# Tuning a nanobody against a fatty acid-binding protein

The starting design is a 120-residue nanobody that sits against the helices, strands and loops of brain-type fatty acid-binding protein from Autobranchia.

Target sequence: MSLVGKWEFVSADNLDQYMESTGVPEALREVARNSKPSMDIVQSGDSWSIKTTVGETVKDTTFKIGEEFESKSLTGQNLKCIVTMEGDKMTEVQTAGDVKVVITREVAGNELVSKMAFGSVVAVVKFAKA

Starting nanobody: QLQLVESGGGLVQPGGSLRLSCEASGFTVSRNFMAWYRQAPGKQRELVAFILRNGHTGYADSVKGRFTISRDNAKNTVYLQMNSLRPEDTAIYYCAKMEIFGPTPADIYWGKGTPVTVSS

Predicted structure:
Amino acid sequence: MSLVGKWEFVSADNLDQYMESTGVPEALREVARNSKPSMDIVQSGDSWSIKTTVGETVKDTTFKIGEEFESKSLTGQNLKCIVTMEGDKMTEVQTAGDVKVVITREVAGNELVSKMAFGSVVAVVKFAKA
Amino acid sequence: QLQLVESGGGLVQPGGSLRLSCEASGFTVSRNFMAWYRQAPGKQRELVAFILRNGHTGYADSVKGRFTISRDNAKNTVYLQMNSLRPEDTAIYYCAKMEIFGPTPADIYWGKGTPVTVSS
Repeated sequence: MSLVGKWEFVSADNLDQYMESTGVPEALREVARNSKPSMDIVQSGDSWSIKTTVGETVKDTTFKIGEEFESKSLTGQNLKCIVTMEGDKMTEVQTAGDVKVVITREVAGNELVSKMAFGSVVAVVKFAKA
Repeated sequence: QLQLVESGGGLVQPGGSLRLSCEASGFTVSRNFMAWYRQAPGKQRELVAFILRNGHTGYADSVKGRFTISRDNAKNTVYLQMNSLRPEDTAIYYCAKMEIFGPTPADIYWGKGTPVTVSS
């Protein structure tokens, strides 16, 4: 089942514990958990675009499978990111020094399930096809 | 080009006040999540105050009741009014444009910073 398409936020589980474990201040945790983003995922060959929208603000993250790109954490750290695919399951690994976050994205039924892991702490965010 | 230019920092006695300004160019402050961070010597950068697109504000516990974030949309400028300053408020203060997309990584665009020293 393909990740490509438009996805609307459904739910988040264990999000506060995940944000706390990655050092996000409480004030920013409130903003983040109330954002409720949508995503527009596009693929062209090995090139991908994930457009994340909250209100009128859009972030377009573009990458190629296996090629390192940079992003920023909620606390402002520079992250080195690499995305791989295994079938229709996407895995993104983000690192800053010794700190490592693993994000997986896959479709289960009509939902895109995004799992974000920092050590043993896992948050699950679900989206529905728009 | 996106730019954030802070000003208004300086030396002030304990109990005094300062007003920091952050003039933005390349984007519209009222359509963005804007914040002030600070970094004391030897410490990590920390959030001080934020103002959301809809005008809601938030503050770190250490500055609640003493600091006020505001904006002037006509001047495309964000302010930090700092009252009842304490020596522990000594830091470089940074204006930030923030993009937060739920639990996913945010983009943060930093200004150059403006130093604030609170001492006798």

The binder's CDR3 loop supplies most of the interface. Its Ile100 touches target Val31, Ala32 and Leu74, its Phe101 lies across the strands, its Pro103 reaches target Leu15 and Met116, and its Asp107 forms a salt bridge with target Lys59. Binder Leu47, Phe50, Leu52 and Met98 cover a helical patch made of target Ala27, Leu28 and Val31.

All structures here are predicted, and every binding verdict is computed from them rather than measured. Numbering runs sequentially along each chain, not by an antibody scheme. Each design is compared with the parent sequence, the best one up to that point.

1. Binder Ile100 touches target Val31, Ala32 and Leu74, while binder Pro103 meets target Leu15 and Met116. Q: Is predicted binding worse or better with methionine in place of Ile100 and leucine in place of Pro103? A: Worse, so the parent sequence stays. The complex cannot be modelled reliably, leaving no contacts to explain why.

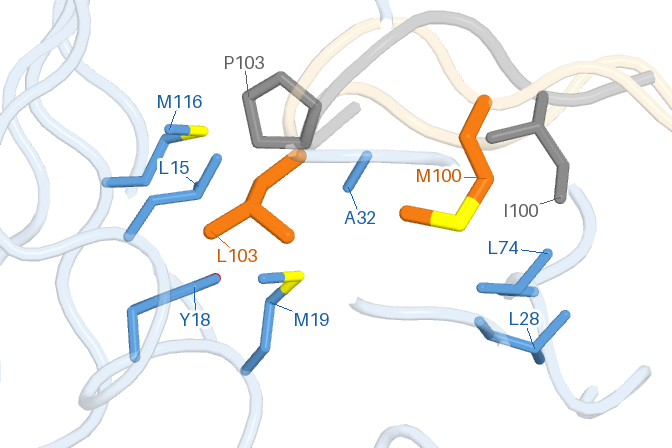
Methionine in place of Ile100 and leucine in place of Pro103, with old side chains gray, new ones orange, and target residues including Leu15, Leu74 and Met116 blue. Throughout, dashed lines are the polar contacts of just the one model drawn; the text counts only contacts that most of the models share.

2. Binder Gly102 grazes target Ala32, Ser35 and Leu74, Pro103 meets target Leu15 and Met116, and Asp107 pairs with target Lys59. Q: Does putting tyrosine in place of Gly102, alanine in place of Pro103 and threonine in place of Asp107 sacrifice predicted binding strength? A: Yes, computed strength falls. No dependable binding arrangement emerges. Crowding, a reshaped loop or the missing negative charge could each contribute.

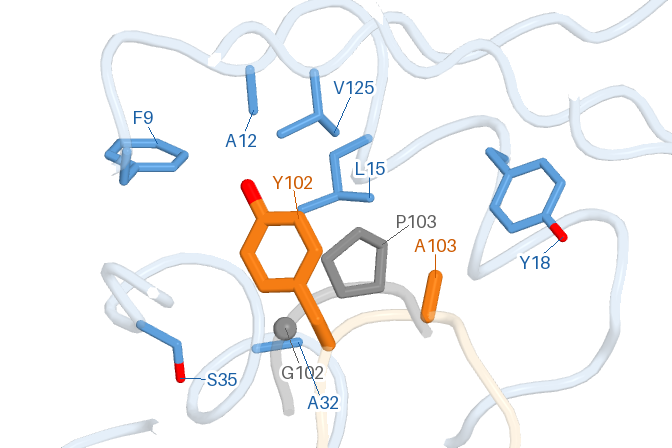
Tyrosine in place of Gly102 and alanine in place of Pro103, with target Leu15, Ala32 and Ser35.

3. Binder His56 has no lasting partner, and Pro105 only skims the target around Lys59 and Lys72. Q: What's the verdict on arginine in place of His56 and threonine in place of Pro105? A: Favorable: predicted binding is stronger, and both mutations carry forward. Arg56 forms a salt bridge with target Glu30, Thr105 leans on target Lys59, and binder Thr104 gains target Tyr18, Ile103 and Met116. The charge pairing, a better-seated loop or both may be responsible.

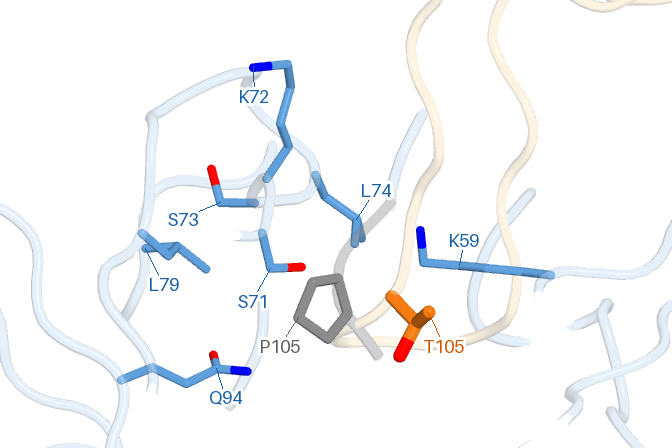
Threonine in place of Pro105, with target Lys59, Lys72 and Ser73.

4. Binder Phe101 lies across target Thr52, Thr57, Val58 and Lys59, while Thr104 touches target Tyr18, Ile103 and Met116. Q: Are histidine in place of Phe101 and leucine in place of Thr104 bad news? A: Yes, modelled binding suffers. Leu104 keeps those partners and adds a backbone hydrogen bond to target Leu74, but His101 retains only Lys59. Lost coverage of the strands may outweigh the gain.

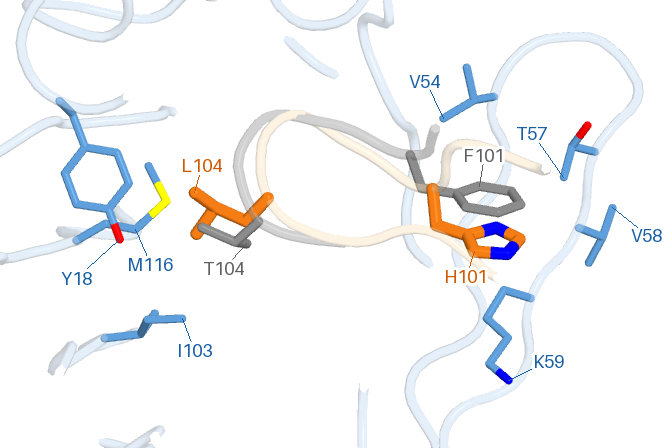
Leucine in place of Thr104 and histidine in place of Phe101, with target Tyr18, Lys59 and Met116.

5. Binder Arg31, in CDR1, forms a salt bridge with target Glu56. Q: Is predicted binding worse or better with lysine in place of Arg31? A: Neither; it is about the same, and the parent sequence keeps arginine. Lysine finds no consistent partner, suggesting that this bridge contributes little.

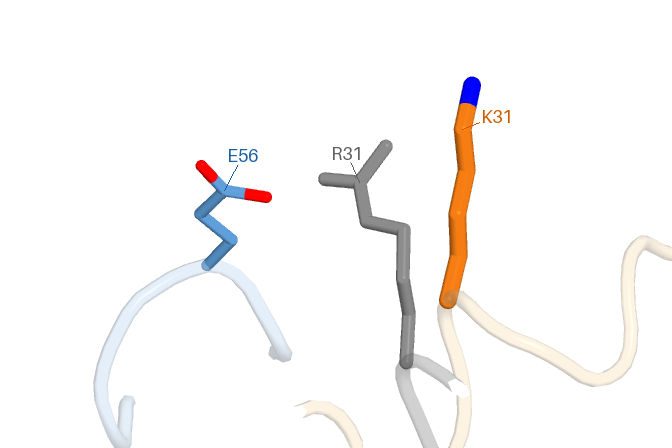
Lysine in place of Arg31, with target Glu56.

6. The backbone of binder Gly102 hydrogen-bonds to target Ser35. Q: Does glutamate in place of Gly102 sacrifice predicted binding strength? A: Yes, it does. Glutamate forms a salt bridge with target Arg105, but binder Thr104 loses target Ile103 and Met116, and binder Thr105 loses target Lys59. Making room for a side chain probably displaces the neighboring stretch of loop.

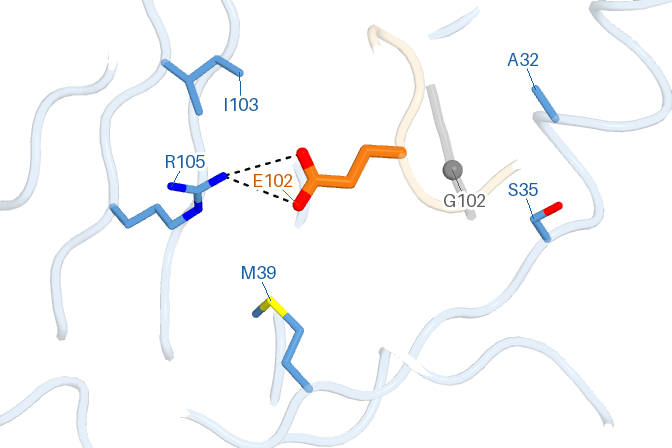
Glutamate in place of Gly102, with target Ser35, Ile103 and Arg105.

7. Binder Arg56 pairs with target Glu30, Phe101 covers the target's strands, and Ala106 touches target Leu74. Q: What's the verdict on histidine in place of Arg56, asparagine in place of Phe101 and glutamine in place of Ala106? A: Unfavorable: weaker predicted binding. Gln106 hydrogen-bonds to the backbone of target Ser73 and Leu74, but the salt bridge disappears and Asn101 reaches only target Lys59. The new bonds apparently cannot repay those losses.

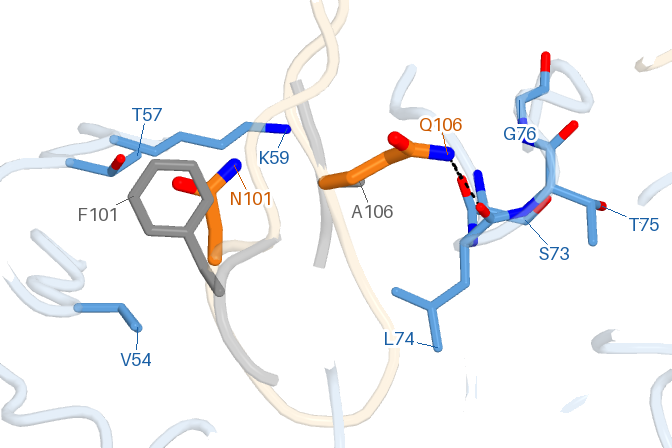
Asparagine in place of Phe101 and glutamine in place of Ala106, with target Lys59, Ser73 and Leu74.

8. Binder Ile100 rests against target Val31 and Ala32. Q: Is proline in place of Ile100 bad news? A: No, good news: predicted binding rises, and proline joins the parent sequence. It only brushes target Val54 and Thr57, and its neighbors shed some contacts. However, binder Tyr37 gains a hydrogen bond to the backbone of target Leu74, binder Met98 reaches that same leucine, and binder Thr104 meets target Thr22. Proline restricts backbone motion, so the benefit may come from loop shape.

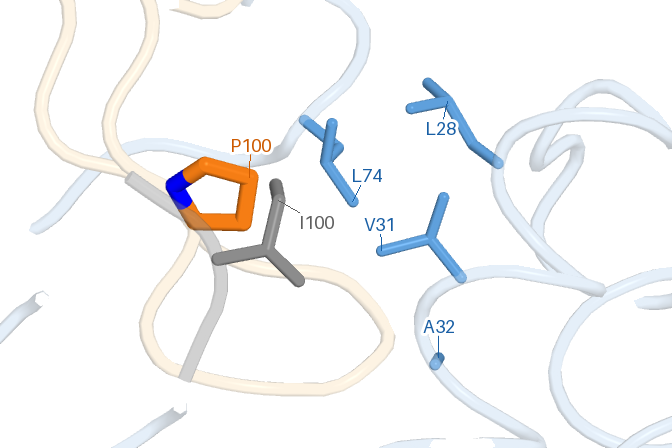
Proline in place of Ile100, with target Leu28, Val31, Ala32 and Leu74.

9. Binder Pro103 nestles among target Leu15, Met19 and Met116. Q: Is predicted binding worse or better with isoleucine in place of Pro103? A: Worse. Isoleucine trades Met19 for target Phe9, Pro37 and Val125, while binder Thr104 loses target Tyr18, Thr22 and Val24. The larger side chain seems to gain its reach at its neighbor's expense.

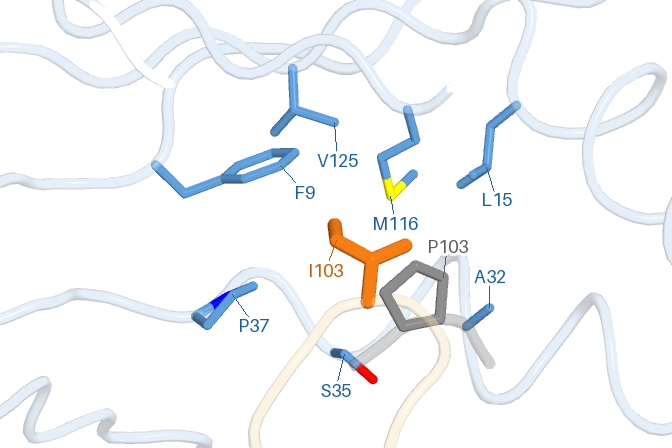
Isoleucine in place of Pro103, with target Phe9, Leu15, Pro37 and Met116.

10. Binder Phe50 covers target Pro25, Ala27 and Leu28, Asp107 pairs with target Lys59, and Ile108 touches target Lys72. Q: Does putting proline in place of Phe50, glycine in place of Asp107 and valine in place of Ile108 sacrifice predicted binding strength? A: Yes, by a large margin. The binder's placement is too uncertain to read contacts from. Proline may distort its strand, and glycine cannot supply the salt bridge.

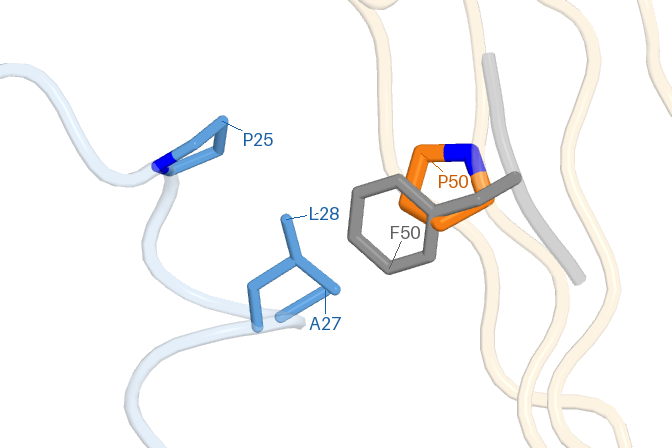
Proline in place of Phe50, with target Pro25, Ala27 and Leu28.

11. Binder Phe33 touches target Val31, Phe50 covers target Pro25, Ala27 and Leu28, and Met98 spans target Leu28 and Leu74. Q: What's the verdict on isoleucine in place of Phe33, valine in place of Phe50 and leucine in place of Met98? A: Favorable: predicted binding is far stronger, and all three carry forward. Each new side chain meets target Leu28, Leu98 keeps target Leu74, and binder Leu52 gains target Ala27. Compact aliphatic groups may fit this helix better than aromatic rings, though no single mutation can claim the credit.

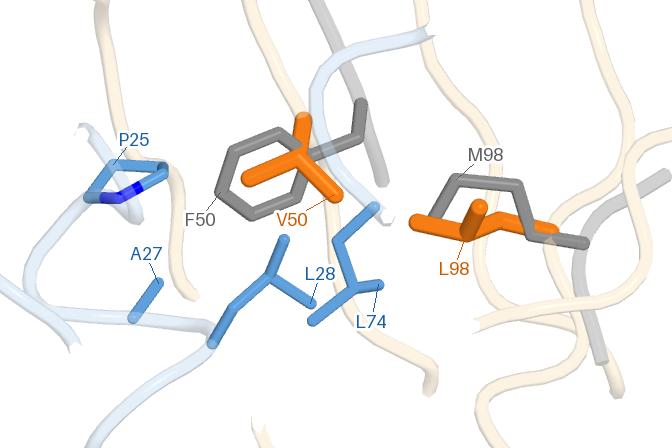
Valine in place of Phe50 and leucine in place of Met98, with target Ala27, Leu28 and Leu74.

12. Binder Pro103 still sits among target Leu15, Met19 and Met116. Q: Is serine in place of Pro103 bad news? A: Yes, computed binding suffers badly. Serine loses Met19, binder Leu98 loses target Leu74, and binder Thr104 loses target Thr22. A polar hydroxyl likely suits this greasy pocket poorly, and the loop may also miss proline's rigidity.

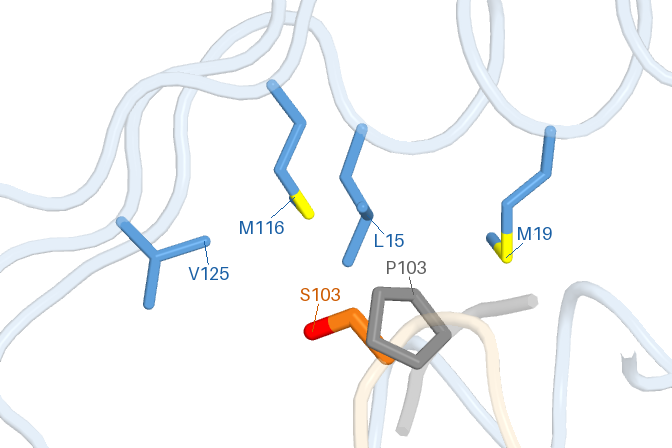
Serine in place of Pro103, with target Leu15, Met19 and Met116.

13. Binder Ile33 meets target Leu28, Glu99 grazes target Thr57, and Pro100 now touches target Leu74. Q: Is predicted binding worse or better with leucine in place of Ile33, arginine in place of Glu99 and isoleucine in place of Pro100? A: Worse. Leu33 shifts to target Val31, Arg99 leans on target Thr57, and binder Ile100 and Phe101 spread over the helix and strands. Yet binder Leu98 loses target Leu74, and binder Thr104 loses target Thr22 and its backbone bond to Leu74. Those interactions may matter more than broad coverage.

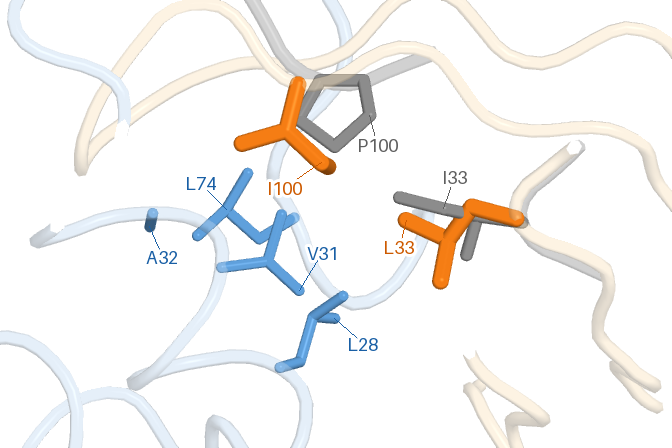
Isoleucine in place of Pro100 and leucine in place of Ile33, with target Leu28, Val31 and Leu74.

14. Binder Val50 touches target Leu28, Arg56 pairs with target Glu30, and Leu98 spans target Leu28 and Leu74. Q: Does putting leucine in place of Val50, tyrosine in place of Arg56 and phenylalanine in place of Leu98 sacrifice predicted binding strength? A: Yes, a great deal. Leu50 and Phe98 keep the same partners, but Tyr56 finds no stable one, and binder Leu52, Pro100 and Pro103 lose target Ala27, Leu74 and Met19, respectively. Extra bulk may wedge the surfaces apart, compounding the lost salt bridge.

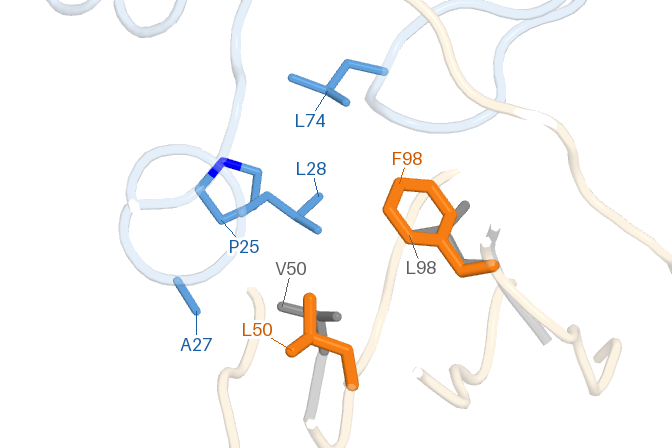
Phenylalanine in place of Leu98 and leucine in place of Val50, with target Leu28 and Leu74.

15. Binder Val50 rests on target Leu28, and Pro100 on target Leu74. Q: What's the verdict on phenylalanine in place of Val50 and isoleucine in place of Pro100? A: Unfavorable: weaker modelled binding. Both touch more of the target's helix, but binder Leu98 and Thr104 suffer the same losses as in design 13. Both designs remove Pro100, which supports a role for it in shaping the loop.

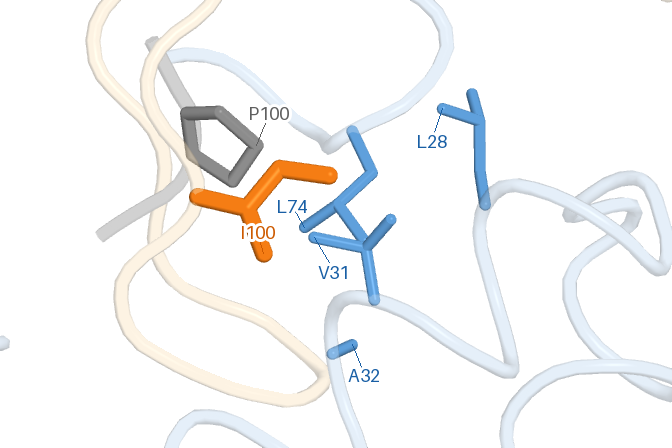
Isoleucine in place of Pro100, with target Leu28, Val31, Ala32 and Leu74.

The best overall is design 11, predicted to bind far better than the start. It carries the mutations to Ile33, Val50, Arg56, Leu98, Pro100 and Thr105.

Final nanobody: QLQLVESGGGLVQPGGSLRLSCEASGFTVSRNIMAWYRQAPGKQRELVAVILRNGRTGYADSVKGRFTISRDNAKNTVYLQMNSLRPEDTAIYYCAKLEPFGPTTADIYWGKGTPVTVSS

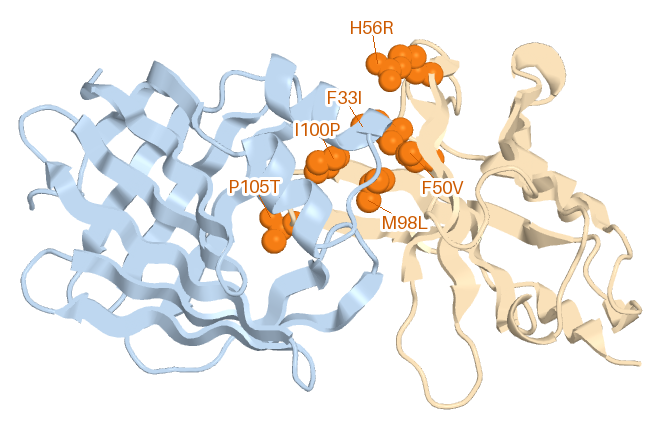
The whole final complex, with the target pale blue, the binder pale orange and side chains that differ from the start as orange spheres.

What does this target want from a binder? Around target Leu28, the predictions favor compact hydrophobic side chains, namely binder Ile33, Val50 and Leu98, with a positive Arg56 nearby to pair with target Glu30. In CDR3 they favor proline at 100, glycine at 102 and proline at 103, the last tucked against target Leu15, Met19 and Met116. Target Leu74 is another hub, offering its side chain to binder Leu98, Pro100 and Ala106 and its backbone to binder Tyr37 and Thr104. The binder's aromatic Phe101 and acidic Asp107 also look worth keeping against target Lys59, though both are changed only alongside other positions.

The predictions disfavor a polar or larger residue at binder position 103, a large side chain at 102, and combinations that add bulk at 50 and 98. They also caution against judging a mutation by its own contacts, since a new salt bridge or a wider footprint can come at the cost of the surrounding loop's fit.